An arginine on a loop of the target, a bacterial HTH hxlR-type domain-containing protein, stood out at the binding site, where it was hemmed in by the binder's aspartates. That binder, a 65-residue miniprotein, laid two acidic helices across a largely basic surface. All structures and binding effects described here were computed, and none was measured.

Target sequence: MTKQRHPEYTCSMEAALSVISGKWKVKILNQLMDGPKRYSEIRRNIEGMTEKMLSQQLRELEEDKIVARKIYPEVPPRVEYSFTPLGKELATIFYALEKWGAHFLTVNSDTIKVADESCYTFREAVVEIESL

Starting binder sequence: PSLYEILLEIEDDLIDIMLIIFDKALEEADDDEEAAEIEEIKDLMLDLFDEFQEFIEEVGEIEAQ

Predicted structure:
Amino acid sequence: MTKQRHPEYTCSMEAALSVISGKWKVKILNQLMDGPKRYSEIRRNIEGMTEKMLSQQLRELEEDKIVARKIYPEVPPRVEYSFTPLGKELATIFYALEKWGAHFLTVNSDTIKVADESCYTFREAVVEIESL
Amino acid sequence: PSLYEILLEIEDDLIDIMLIIFDKALEEADDDEEAAEIEEIKDLMLDLFDEFQEFIEEVGEIEAQ
Repeated sequence: MTKQRHPEYTCSMEAALSVISGKWKVKILNQLMDGPKRYSEIRRNIEGMTEKMLSQQLRELEEDKIVARKIYPEVPPRVEYSFTPLGKELATIFYALEKWGAHFLTVNSDTIKVADESCYTFREAVVEIESL
Repeated sequence: PSLYEILLEIEDDLIDIMLIIFDKALEEADDDEEAAEIEEIKDLMLDLFDEFQEFIEEVGEIEAQ
């Protein structure tokens, strides 16, 4: 038994679904769309996110090689988070998921209500993700 | 710069330092039990930073009056 966050997966689809589950990672990646950010910059722009939640999510994203952490050894030191190439691929996938989700809601608009339409800026920033 | 903006910069710097310290401590942990203790202490510290952020937002509200 290993002490890994990831079990042995049956297939690549299982791994992908395990990595993208939850609502916080998409919001964090959205904050990185226009360049590197400090921890507090990411946190301030995500409503309802606690410091503990963000710390855990960023650690997971870093361990999974989706986000890179860079320490600038100035005084005081500064830490920035940015996309890896793998992370930019994932951001493109989230754009496609959001697009599919919008269609899903349209098709099911007679039975599904959307409480808040403000989550999803990927559609507006798609050009920068795809340029990798 | 406003007091709100200065406090945000202080928080930015303090949390970056804290993250560096705890990452190094976890990297040097001898076993899983020590690592879990370090994580618990880190979680308590992050709770304090959430309280600090609430304080900073209150300062911003006062300044906006």

The loop arginine was R38. The binder's first helix ran past it, also reaching target Y39, R44, R69 and a nonpolar patch formed by I71, P77 and V79. The second helix faced target R43, E51, K52, S55 and R59. Each mutant was made from and compared with the incumbent, the best design up to that point.

## Mutant 1: Q53F

Binder Q53, on the second helix, rested against target R43. The predicted binding outlook for Q53F was neutral, and the starting design remained the incumbent. The phenylalanine reached target R44 as well as R43. Aromatic rings can lie favorably against arginine, but here the wider contact brought no clear gain.

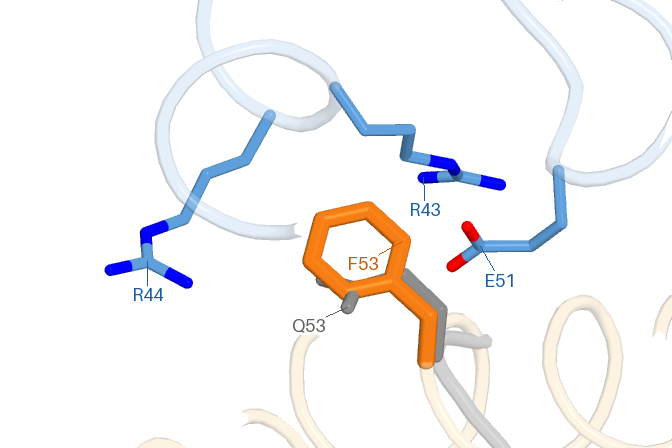
Q53F near target R43, R44 and E51, with the old side chain in gray, the new one in orange and target residues in blue. The close-ups each come from a single predicted structure, whose polar contacts are dashed; the text goes by what most predictions agree on, which may be fewer bonds.

## Mutant 2: L8E+D13Q+I15M

On the first helix, binder L8 touched target R44, D13 paired with target R38 beside P76, and I15 leaned on target Y39. Together, the substitutions were predicted to be neutral for affinity and were not kept. E8 gained a salt bridge to R44, Q13 lost the one to R38, and M15 stayed on Y39. Binder D12 also lost hydrogen bonds to target R38 and S40, so gains and losses may have cancelled.

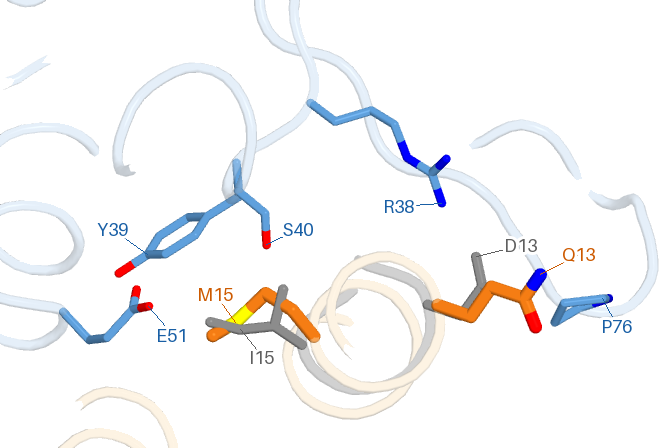
I15M and D13Q with target R38, Y39, S40, E51 and P76.

## Mutant 3: D23N+F49L+D50A

Binder D23 formed a salt bridge with target R69. On the second helix, F49 lay against target E51, while D50 paired with target R43, touched T50 and hydrogen-bonded to the E51 backbone. With these mutations the modelled grip loosened, and the incumbent stood.

The mutant could not be placed reliably on the target. Alanine can make none of D50's polar interactions, which offered a plausible explanation, but the three mutations were not tested apart.

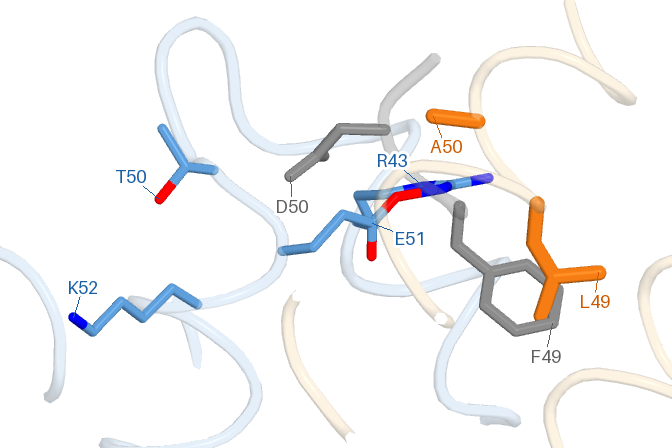
D50A and F49L with target R43, T50, E51 and K52.

## Mutant 4: I15M+K42Y+Q53F

Binder I15 contacted target Y39, and binder Q53 contacted target R43. K42, on the binder's second helix, hydrogen-bonded to target S55 but sat near the like charge of R59. The computed outlook for this combination was strongly positive, and it became the incumbent.

Y42 kept the hydrogen bond, settled against S55 and removed a positive charge near R59. M15 stayed on Y39, and F53 spanned target R43 and R44. Since I15M and Q53F had appeared in neutral mutants, relief of repulsion by K42Y was a tempting explanation. It was never tested alone, however, and the mutations may have depended on one another.

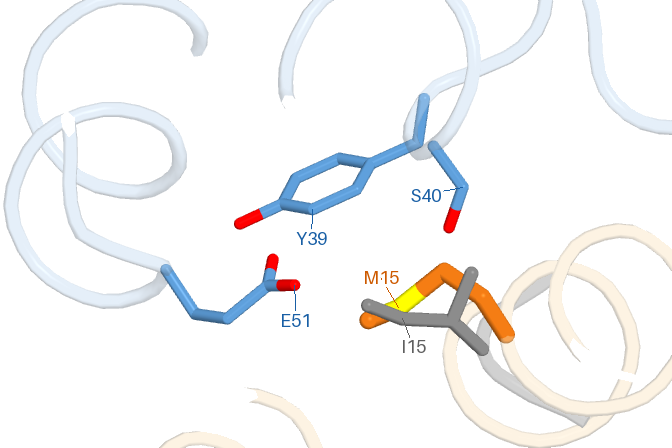
I15M with target Y39, S40 and E51.

## Mutant 5: E11L

In the new incumbent, E11 on the first helix touched target S40 and formed a salt bridge with R44, although it lay near the target's acidic E51. The E11L substitution sharply reduced predicted affinity and was discarded.

Leucine only grazed E51. Binder D12 gained contacts with S40 but lost its salt bridge to R44, and binder L19 came away from target Y39. An acidic side chain here probably contributed more to the local polar network than it cost in repulsion.

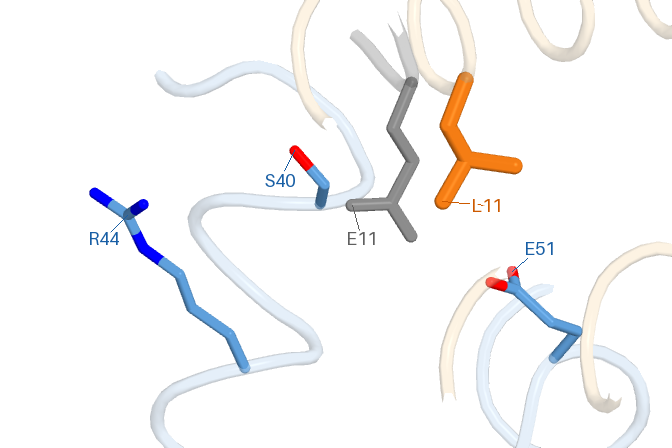
E11L with target S40, R44 and E51.

## Mutant 6: D13N

Binder D13 paired with target R38 and touched P76. Changing it to asparagine left the predicted grip about as it was, so the incumbent stayed. N13 hydrogen-bonded to R38 and still met P76. A neutral amide may have sufficed because binder D12 and D16 already supplied negative charge around that arginine.

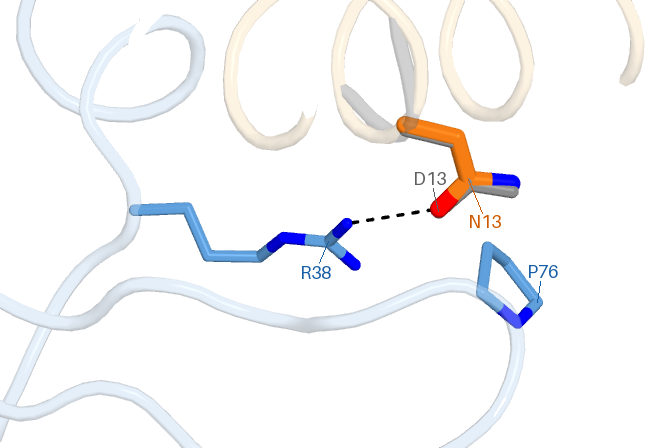
D13N beside target R38 and P76.

## Mutant 7: D43Q

D43, on the incumbent's second helix, made only glancing contact with target K52. The predicted outlook for D43Q was positive, and this mutant took over as the incumbent. Q43 merely brushed target K52 and R59, so the contacts did not explain the gain. One possibility was a steadier helix, since aspartate is a poor helix former and this one sat among other acidic residues.

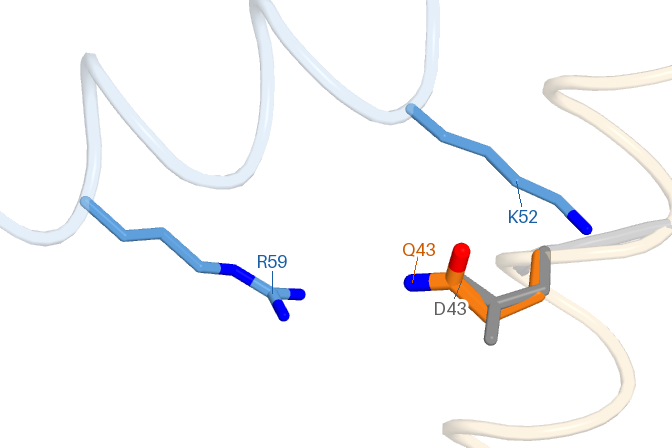
D43Q with target K52 and R59.

## Mutant 8: L26F

Binder L26, on the first helix, was just within reach of target R59. The L26F substitution was neutral with respect to computed affinity and was not carried forward. The ring made similarly faint contact, suggesting that the position was too peripheral for added bulk to matter.

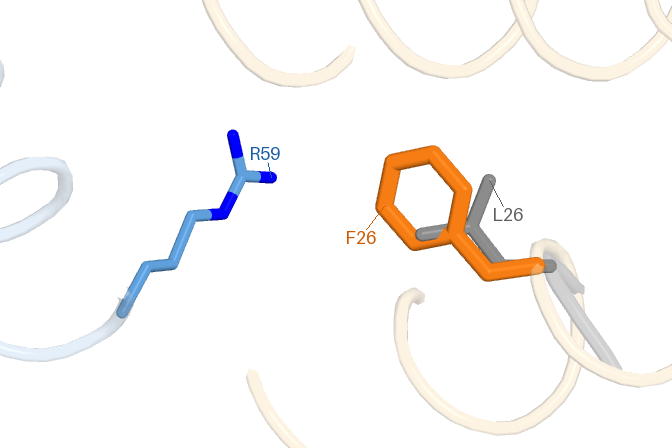
L26F near target R59.

## Mutant 9: L8Q

Binder L8 lay against target R44, with a backbone hydrogen bond between them. Altering it to glutamine kept the modelled grip much the same, and the incumbent held. Q8 still leaned on R44, though without that hydrogen bond. The contact apparently did not require a hydrophobic side chain.

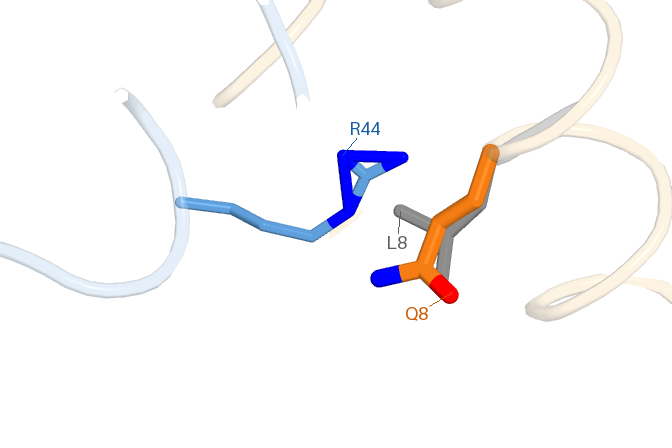
L8Q beside target R44.

## Mutant 10: L8I+E39G+Q43G

Binder L8 touched target R44. On the second helix, E39 formed a salt bridge with target R59, and Q43 skimmed target K52 and R59. The predicted outlook for the combination was neutral, and it was not adopted.

I8 stayed on R44, G39 made no lasting contact, and G43 scarcely reached K52. Binder Y42 also lost its contact with R59. The bridge to R59 thus seemed dispensable, and the earlier gain at position 43 may have owed more to removing aspartate than to adding glutamine.

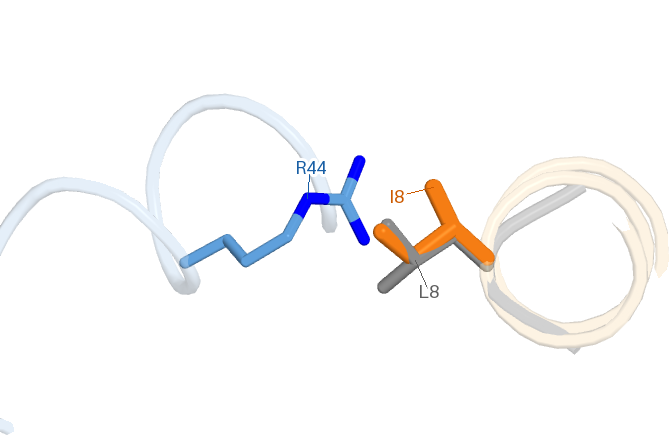
L8I beside target R44.

## Mutant 11: D13Y+I20F+F53E

Binder D13 paired with target R38, I20 sat on the target's I71, P77 and V79, and F53 covered target R43 and R44. These substitutions greatly reduced predicted affinity, leaving the incumbent in place.

Y13 touched target P76 but lost the salt bridge, and F20 no longer met V79. E53 paired with R43, but gave up R44 and brought negative charge near target E51. Any of these changes could have contributed, and the new salt bridge evidently did not compensate.

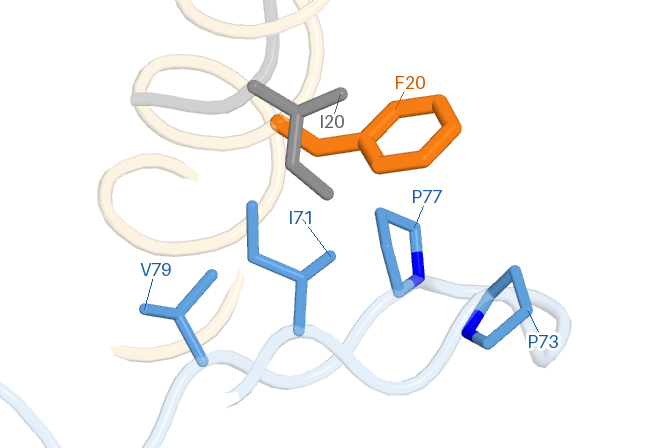
I20F with target I71, P73, P77 and V79.

## Mutant 12: E11D+I17V+I20V

Each mutation shortened a side chain on the first helix. E11 had engaged target S40 and R44, I17 had touched target P77, and I20 had covered the nonpolar patch. The predicted grip was essentially unchanged, and so the incumbent remained.

Both valines held on to P77, although V20 lost target V79. D11 only brushed S40 and made no bridge to R44. Set beside E11L, this suggested that charge or polarity at position 11 mattered more than that particular salt bridge.

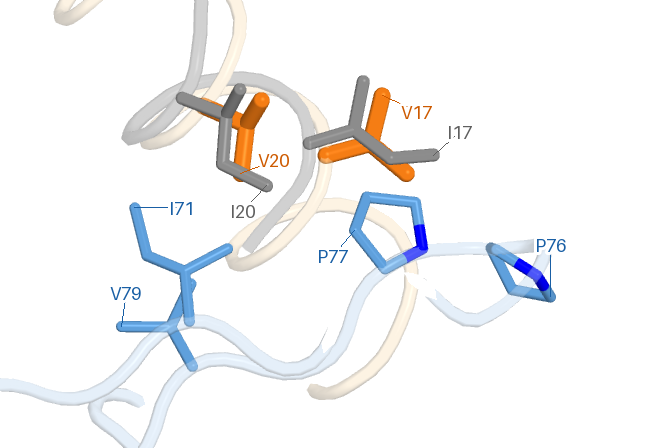
I20V and I17V with target I71, P76, P77 and V79.

## Mutant 13: S2T

Binder S2 lay in a loop at the start of the chain, with no persistent target contact. The computed outlook for S2T was neutral, and serine was retained. Threonine did not engage the target either, which probably explained the lack of effect.

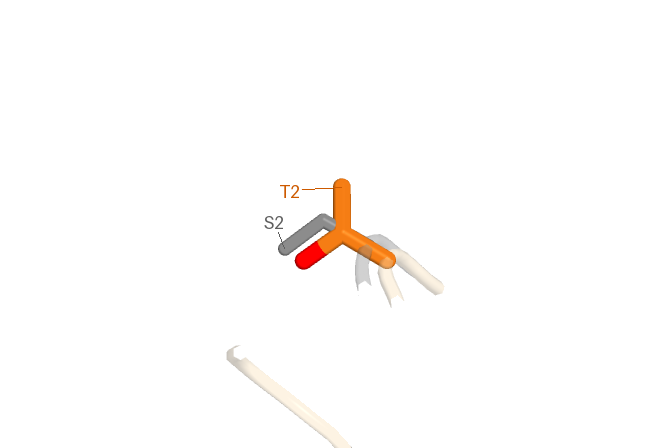
S2T, with no target residue near enough to be drawn.

## Mutant 14: F53L

Binder F53 lay across target R43 and R44. The F53L substitution caused a large drop in predicted affinity and was rejected. Leucine retained R43 but fell short of R44, suggesting that the broad, flat ring offered something hydrophobicity alone could not. Because Q53F had been neutral in the starting design, the ring's value may have depended on the other mutations.

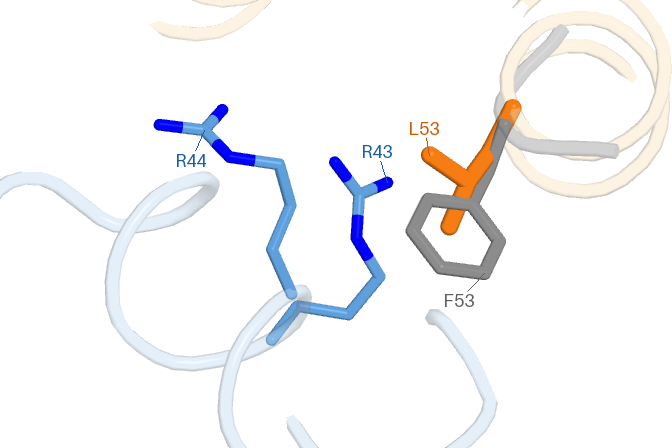
F53L with target R43 and R44.

## Mutant 15: D16L+L46N+F53Y

Binder D16 formed a salt bridge with target R38, touched R78 and V79, and hydrogen-bonded to the V79 backbone. On the second helix, L46 rested on target E51 and K52, and F53 on target R43 and R44. The mutations loosened the modelled grip severely and were dropped.

No dependable bound arrangement emerged. Leucine cannot reproduce D16's polar bonds, asparagine offers less nonpolar surface than L46, and tyrosine adds a hydroxyl that needs room, but their separate effects remained unknown.

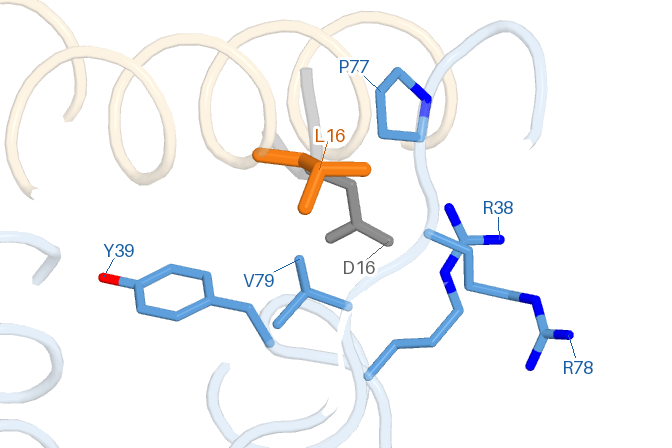
D16L with target R38, Y39, P77, R78 and V79.

## Mutant 16: D23Q

Binder D23, on the first helix, paired with R69 on a target strand. The predicted outlook for D23Q was neutral, and the incumbent stayed. Glutamine replaced the salt bridge with a hydrogen bond, so a polar partner seemed sufficient for R69.

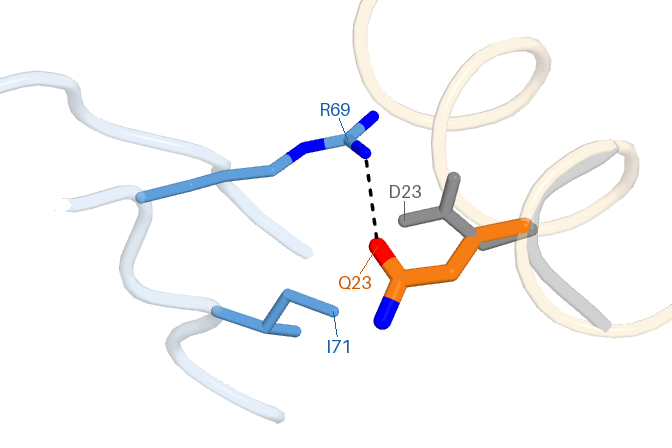
D23Q with target R69 and I71.

## Mutant 17: E11L

This time E11L was made in the incumbent carrying Q43, where binder E11 still touched target S40 and paired with R44. The substitution again reduced predicted affinity steeply and was not kept. Leucine hardly reached S40. New links from binder E9 to target R38 and from binder D12 to S40 did not make up the loss, reinforcing the inference that this polar spot suited an acidic residue.

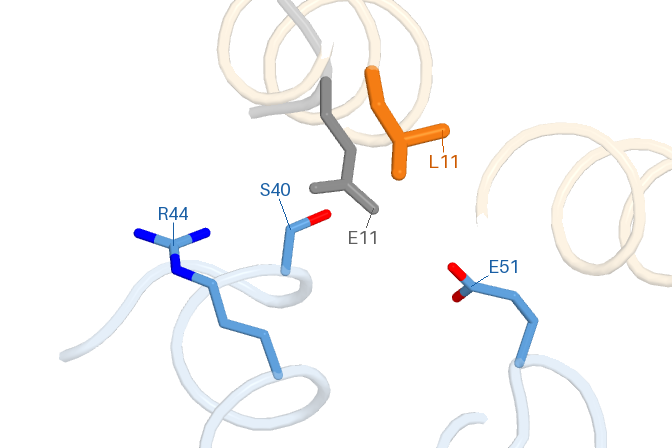
E11L near target S40, R44 and E51.

## The resulting design

The best design overall was mutant 7, which carried I15M+K42Y+D43Q+Q53F and was predicted to bind far better than the start, with a confidently modelled interface.

Final binder sequence: PSLYEILLEIEDDLMDIMLIIFDKALEEADDDEEAAEIEEIYQLMLDLFDEFFEFIEEVGEIEAQ

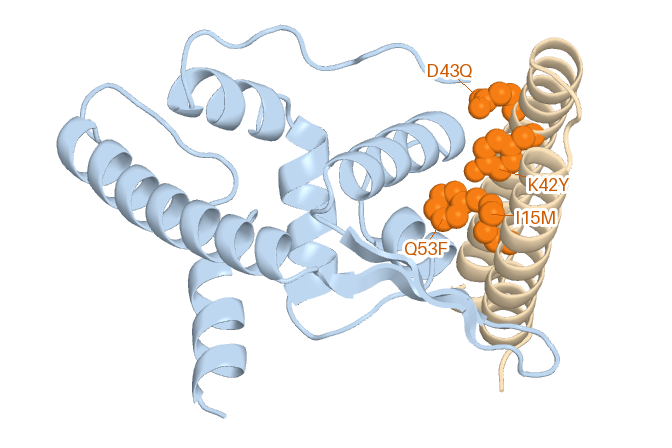
The whole final complex, with the target in pale blue, the binder in pale orange and side chains that differ from the start as orange spheres.

The predictions favored an acidic binder with aromatic residues on its second helix. The clearest preferences were for an acid at binder position 11, near target S40 and R44, and phenylalanine at 53, across target R43 and R44. Leucine was strongly disfavored at both. Glutamine was preferred to aspartate at 43, while tyrosine at 42, against target S55 and R59, and methionine at 15, against target Y39, belonged to the most beneficial combination.

Binder D12, D16 and D50 tied the modelled interface to the target's arginines and backbone, while I17, L19, I20, L46 and F49 supplied nonpolar packing. Combinations that removed D16 or D50 fared poorly, making both prudent to keep. Valine was tolerated at 17 and 20, as were suitable amides at 13 and 23, and the changes tried at 2, 8, 26 and 39 offered no clear benefit. Overall, the predictions favored preserving the central acids and the ring at 53 over adding bulk or salt bridges at the edges.